The target is a DNA-binding transcriptional regulator of the MerR family, from Micromonosporaceae.

Target sequence: MDISTQEPALSVGEAAARVGLTTYTLRWYEQEGLVAPVGRDSAGRRRYTESDLDWLLLLTRLRRTGMPVRDMRRYAELARQGDRTLGARRALFEAHRARVLARMAELEEDLKVLNYKIDLYRRAEEGR

Starting binder sequence: SAGEAFAATLADRAARDLYRHLRRSLDQLLADAEVDGDEDNPFTDAQAEELIELSMGLYPDADPDEVARVIRFFRREVRAELRRRR

All structures and effects on binding described here come from computer modelling, and none has been measured.

What happens when Leu54Ala shortens a side chain in the binder's third helix? Predicted affinity is essentially unchanged, and the starting design is kept. Leu54 lies against the target's Thr25, Trp28, Tyr29 and Arg63, while alanine reaches only Trp28. Elsewhere a few contacts disappear, but the binder's Leu29 gains the target's Arg27 and Trp28, which may offset the losses.

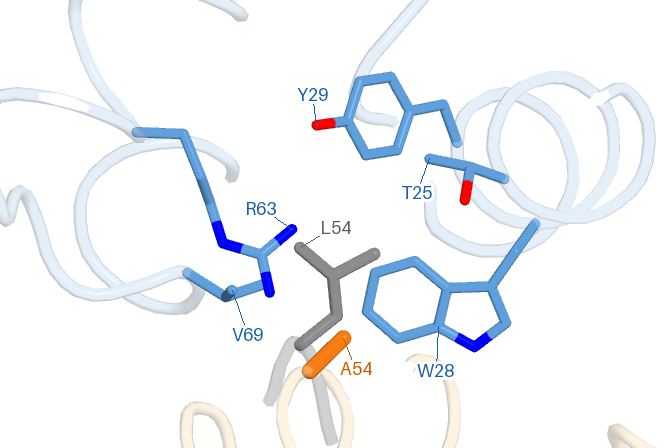
Leu54Ala, with the old side chain in gray, the new one in orange, and the target's Thr25, Trp28, Tyr29, Arg63 and Val69 in blue. In every panel, a dashed line is a polar contact in that particular model; the description keeps to bonds found in a majority of the models.

How does Ser25Ala, in the binder's second helix, affect binding? The swap is predicted to improve binding greatly, and this variant becomes the best design so far. Serine only grazes the target's Gln31, and alanine only grazes Gln31 and Trp28. More changes nearby: the binder's Leu29 settles against the target's Arg27 and Trp28, and the binder's Asp32 gains a hydrogen bond to Gln31 while losing its salt bridge to the target's Arg40. Alanine favors helices and has no hydroxyl to bury, so it may help this helix sit against the target.

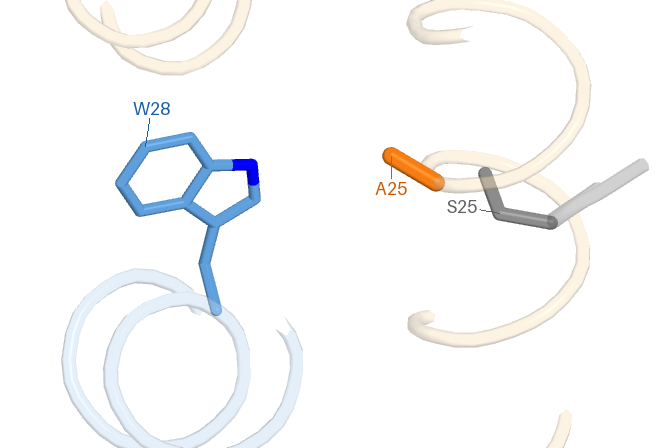
Ser25Ala near the target's Trp28, with the old binder superimposed on the new pose.

What does Val35Ala do farther along the same helix? It is computed to be favorable and is carried forward along with Ala25. Valine brushes the target's Ala43, Gly44 and Arg45, whereas alanine makes no lasting contact, and the binder's Asp36 loses touch with the target's Val12. These contacts do not explain the gain, though alanine may suit the helix better than branched valine.

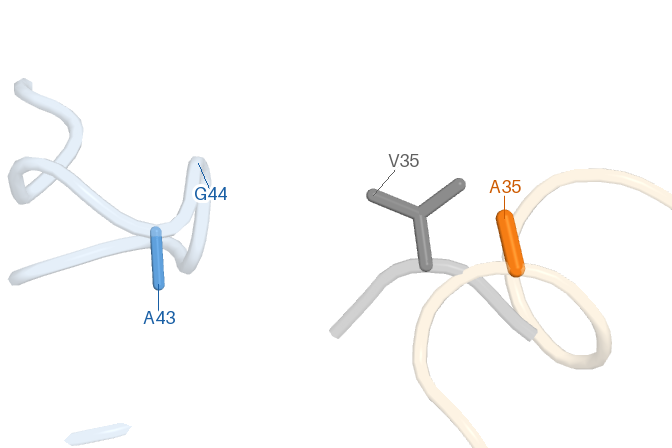
Val35Ala beside the target's Ala43 and Gly44.

What comes of Asp36Trp, which puts an aromatic ring in place of a charge in the second helix? The predicted effect is neutral, and Asp36 stays. Aspartate forms salt bridges with the target's Arg27 and Arg46, while tryptophan rests against Ala43 and Gly44 of the target. The new surface contact may roughly compensate for the lost charge pairs.

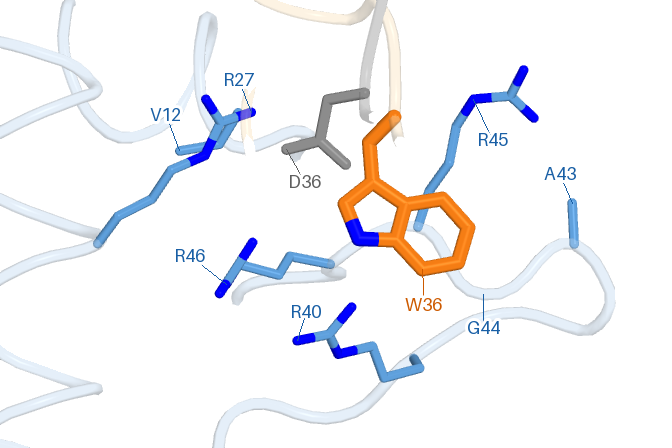
Asp36Trp among target residues including Arg27, Ala43, Gly44 and Arg46.

How does the binder fare with His21Trp, also in the second helix? Predicted affinity is far lower, so the swap is dropped. Histidine hydrogen-bonds to the target's Trp28 and lies against both Trp28 and Glu32. Tryptophan keeps only the contact with Glu32, and the salt bridge from the binder's Asp61 to the target's Arg70 disappears. The larger ring probably fits this polar spot poorly and disturbs the surrounding interface.

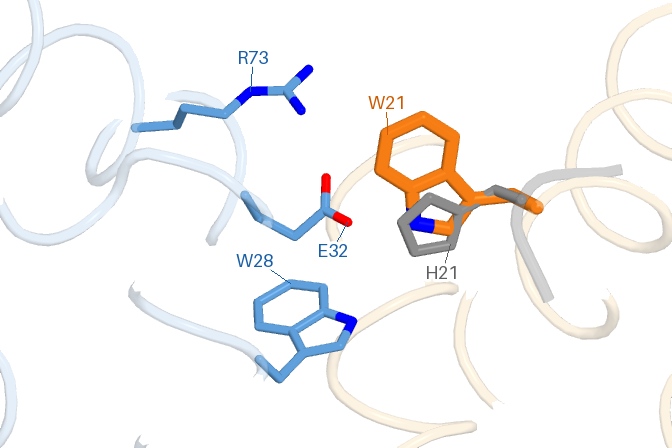
His21Trp with the target's Trp28, Glu32 and Arg73.

What is the effect of Leu51Glu in the third helix? It is predicted to be severely damaging, and Leu51 is retained. Leucine sits against the target's Trp28, a natural partner for a hydrocarbon side chain. With glutamate, the binder cannot be placed reliably, so its new contacts are unknown. A likely cause is the cost of burying a negative charge against that aromatic surface.

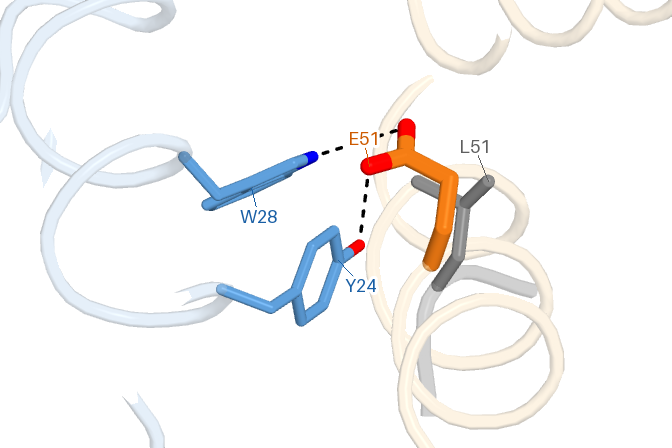
Leu51Glu near the target's Tyr24 and Trp28.

What follows when Gln28Thr in the second helix is combined with Phe43Tyr in the loop after it? The pair is computed to be unfavorable, and neither swap is kept. Threonine makes fuller contact with the target's Gln31 than glutamine does. Tyrosine still lies against the target's Tyr24 but lacks the backbone hydrogen bond that Phe43 makes to it, and the binder's His21 loses its hydrogen bond to the target's Trp28. Those losses may matter, but the effect cannot be assigned to either swap alone.

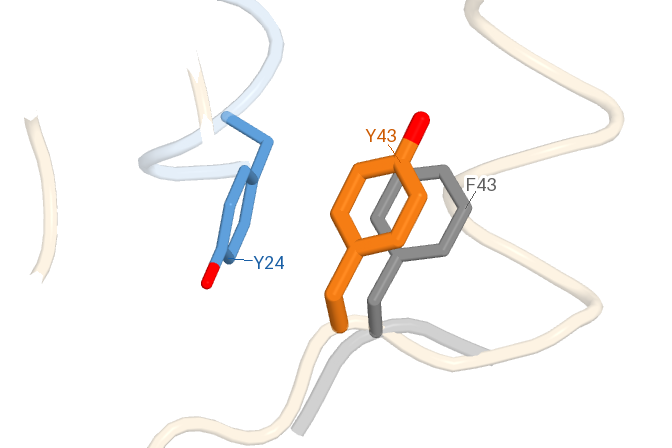
Phe43Tyr next to the target's Tyr24.

How does Glu50Gly, which removes a side chain from the third helix, turn out? Predicted affinity holds about steady, and the best design so far keeps Glu50. Glutamate forms a salt bridge with the target's Arg63, while glycine has no consistent contact. The bridge seems dispensable, perhaps because the binder's Glu53 can also pair with that arginine.

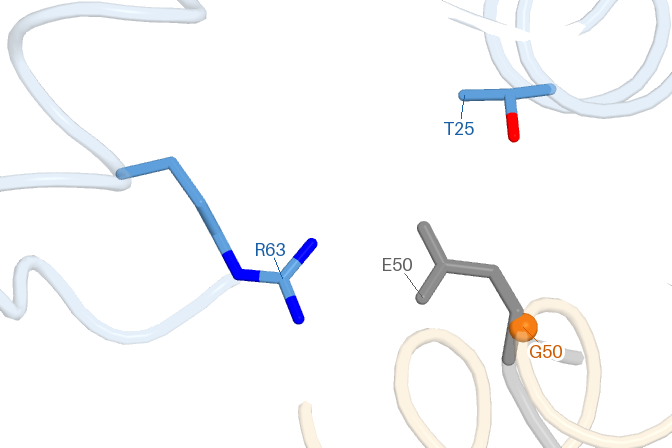
Glu50Gly with the target's Thr25 and Arg63.

What do His21Asn in the second helix and Gln47Asp in the third do together? They are predicted to be advantageous, and both join Ala25 and Ala35 in the best design so far. Asparagine gives up histidine's contacts with the target's Trp28 and forms a hydrogen bond to the target's Glu32, for which its amide is a suitable donor. Aspartate lies against the target's Tyr24, as glutamine does. The new hydrogen bond is a plausible contributor, but neither swap is tested alone.

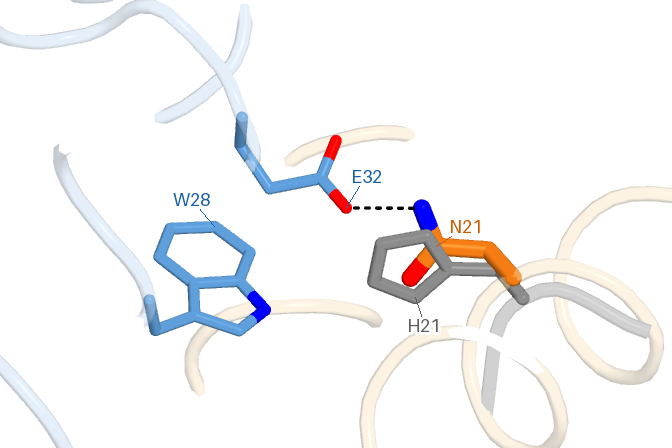
His21Asn beside the target's Trp28 and Glu32.

What happens with Ala11Glu in a binder loop plus Glu34Pro in the second helix? The pair is predicted to be tolerated without benefit and is not adopted. Neither position holds a contact with the target before or after. The binder's Asp36 picks up the target's Val12 and a hydrogen bond to the backbone of Arg46, with no evident payoff. Proline usually strains a helix, so this tolerance should not be generalized.

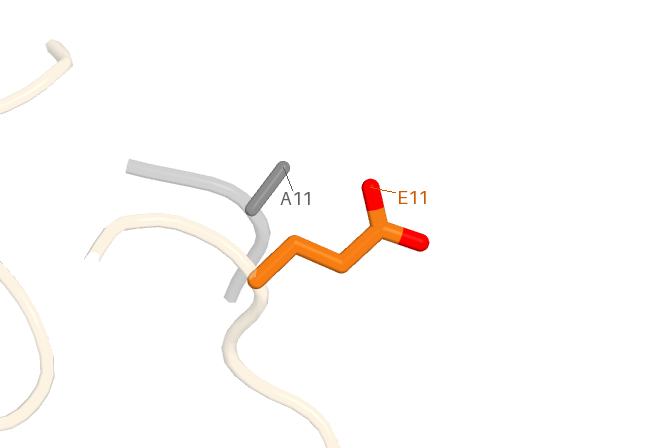
Ala11Glu, with no target residue close enough to be drawn.

How does Ile71Val in the binder's fourth helix affect the complex? The computed effect is negligible, and Ile71 remains. Neither side chain engages the target, so removing one methyl group probably leaves the binding surface as it is.

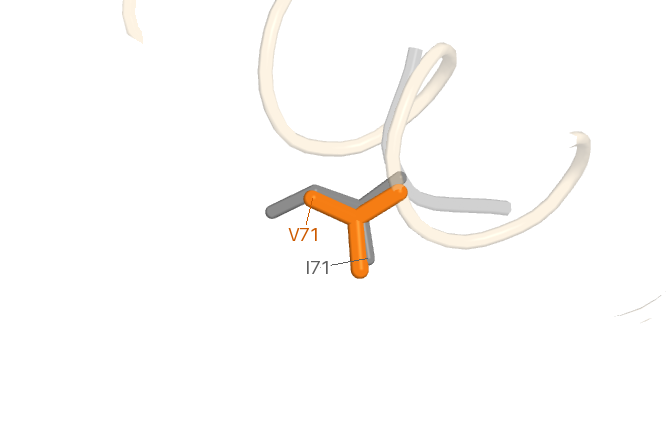
Ile71Val, with no target residue near enough to show.

What does Asp45Leu do in the third helix? Predicted affinity stays about level, and the swap is left behind. Neither aspartate nor leucine makes a stable contact with the target, which probably explains why trading a charge for a hydrophobic group matters so little.

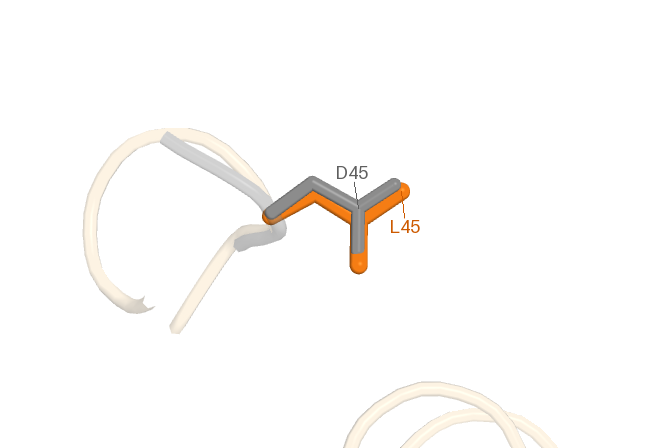
Asp45Leu, with no target residue within drawing range.

What is the result of Asn21Gln, which lengthens the binder's side chain by one carbon? It is predicted to be tolerated, with no clear gain, so Asn21 stays. Both amides hydrogen-bond to the target's Glu32. Taken with the tryptophan variant, this suggests that the position allows some variation in length but prefers a modest polar group to a bulky ring.

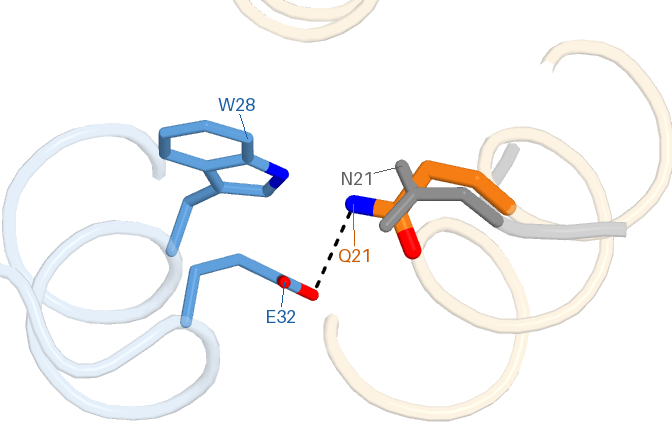
Asn21Gln with the target's Trp28 and Glu32.

How does Gln28Lys in the second helix fare? It is computed to be neutral, and Gln28 is kept. Glutamine only skims the target's Gln31, while lysine lies against it. The added charge finds no salt-bridge partner on the target, and the closer contact apparently adds little.

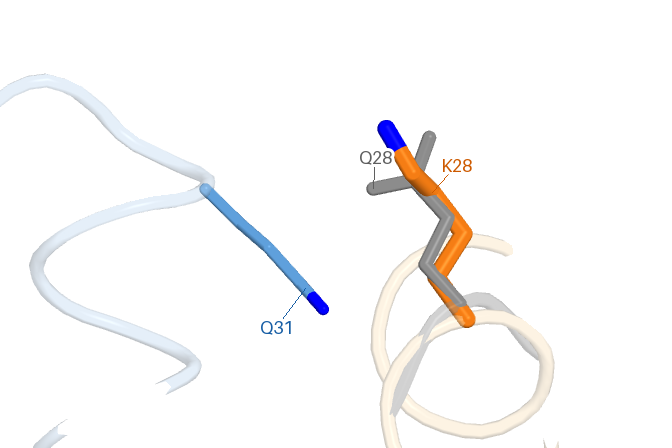
Gln28Lys beside the target's Gln31.

What comes of Ser55Arg in the third helix? The swap is predicted to impair binding severely and is discarded. Serine makes only glancing contact with the target's Trp28, and with arginine the modelling finds no dependable arrangement of the complex. There may be too little room for a long, charged side chain here, so even a lightly touching residue can matter by being small.

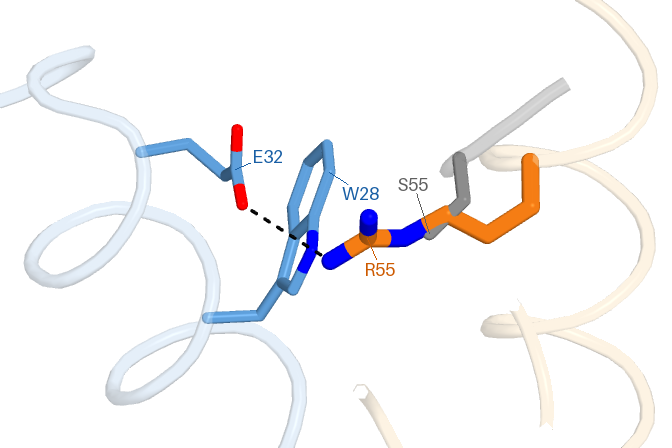
Ser55Arg near the target's Trp28 and Glu32.

What does Leu58Tyr do toward the end of the third helix? The predicted effect is negative, and Leu58 stays. Leucine nestles against the target's Trp28, Val69 and Arg73. Tyrosine keeps these, adds Arg70 and Glu32, and hydrogen-bonds to Glu32. However, the binder's Asn21 loses its own bond to Glu32, and the binder's Gly57 and Asp61 lose their backbone hydrogen bond and salt bridge, respectively, to Arg70. The ring seems to gain its contacts at the expense of more useful ones.

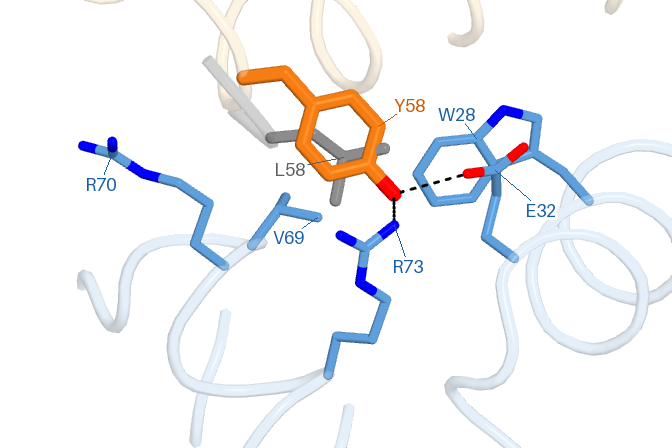
Leu58Tyr among the target's Trp28, Glu32, Val69, Arg70 and Arg73.

What is the effect of Asp32Glu in the binder's second helix? Predicted affinity is much the same, so Asp32 is retained. Aspartate forms salt bridges with the target's Arg27 and Arg46. Glutamate keeps the one to Arg46 and hydrogen-bonds to the target's Gln31, while the binder's Asp36 loses its bridge to Arg46. The longer acid appears to rearrange this polar network without strengthening it.

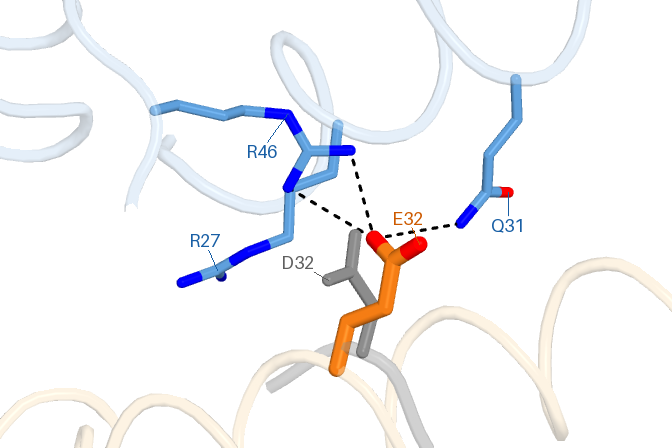
Asp32Glu with the target's Arg27, Gln31 and Arg46.

How does Gly57Asn in the third helix turn out? It is computed to be unfavorable and is not carried forward. Glycine's backbone hydrogen-bonds to the backbone of the target's Arg70. Asparagine instead touches the target's Pro68 and Val69 and bonds to the backbone of Val69. Having no side chain may be what lets the two backbones meet.

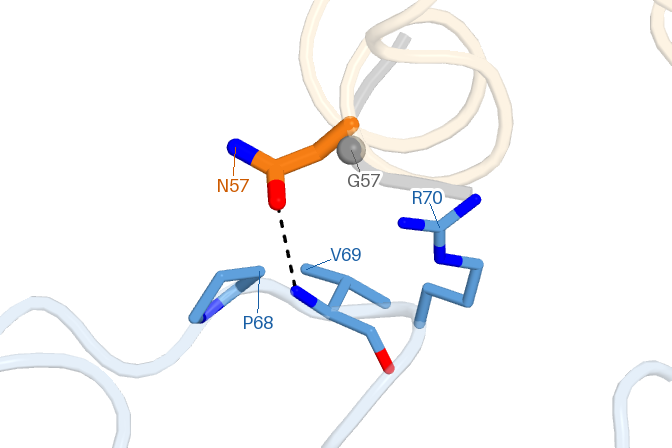
Gly57Asn beside the target's Pro68, Val69 and Arg70.

What happens with Leu29Phe in the second helix? Predicted affinity is much lower, and Leu29 is kept. Leucine fits among the target's Tyr24, Arg27, Trp28 and Gln31, whereas phenylalanine reaches only Tyr24 and Arg27. Some contacts appear elsewhere, but the binder's Asn21 loses its hydrogen bond to the target's Glu32, Ala33 loses touch with Tyr24, and Phe43 loses its backbone bond to Tyr24. The larger, rigid ring probably shifts the binder out of a snug fit.

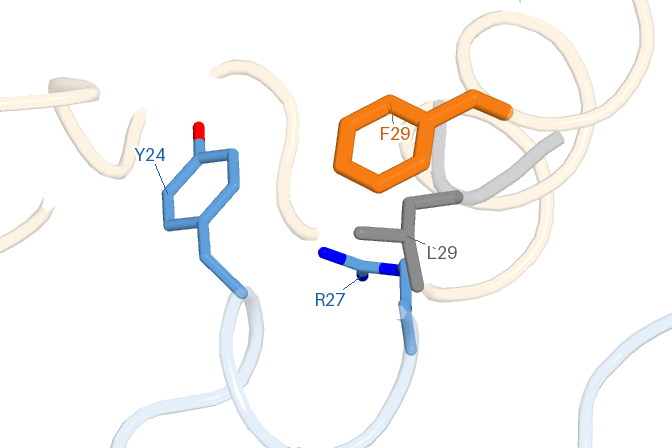
Leu29Phe with the target's Tyr24 and Arg27, the old binder being overlaid on the new pose.

The best design overall carries His21Asn, Ser25Ala, Val35Ala and Gln47Asp. Its predicted affinity is far higher than that of the starting design, and its interface is modelled with confidence.

Final binder sequence: SAGEAFAATLADRAARDLYRNLRRALDQLLADAEADGDEDNPFTDADAEELIELSMGLYPDADPDEVARVIRFFRREVRAELRRRR

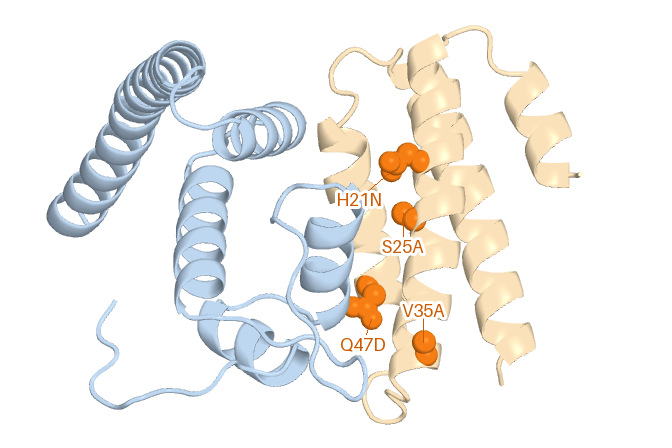
The whole final complex, with the target in pale blue, the binder in pale orange, and the side chains that differ from the start as orange spheres.

The predictions favor a binder that covers the target's Tyr24 and Trp28 with well-fitted hydrophobic side chains. Leucines at binder positions 29, 51 and 58 are central, with Ala33, Phe43 and Asp47 also lying against Tyr24. Leu54 adds to the cover of Trp28, although alanine there is tolerated in the starting design. Small residues are favored at binder positions 25 (alanine), 35 (alanine), 55 (serine) and 57 (glycine), and an amide at 21 suits the target's Glu32.

Around this core, acidic binder residues meet the target's arginines: Asp32, Asp36 and Asp38 at Arg27, the first two also at Arg46, Glu50 and Glu53 at Arg63, and Asp61 at Arg70. This rim appears more forgiving, since the charge at either 36 or 50 can go with little predicted cost. The predictions argue against larger aromatic rings at binder positions 21, 29 and 58, an acid at 51, arginine at 55 and asparagine at 57. Against this target, they favor a close fit around Tyr24 and Trp28 over added bulk or extra contacts.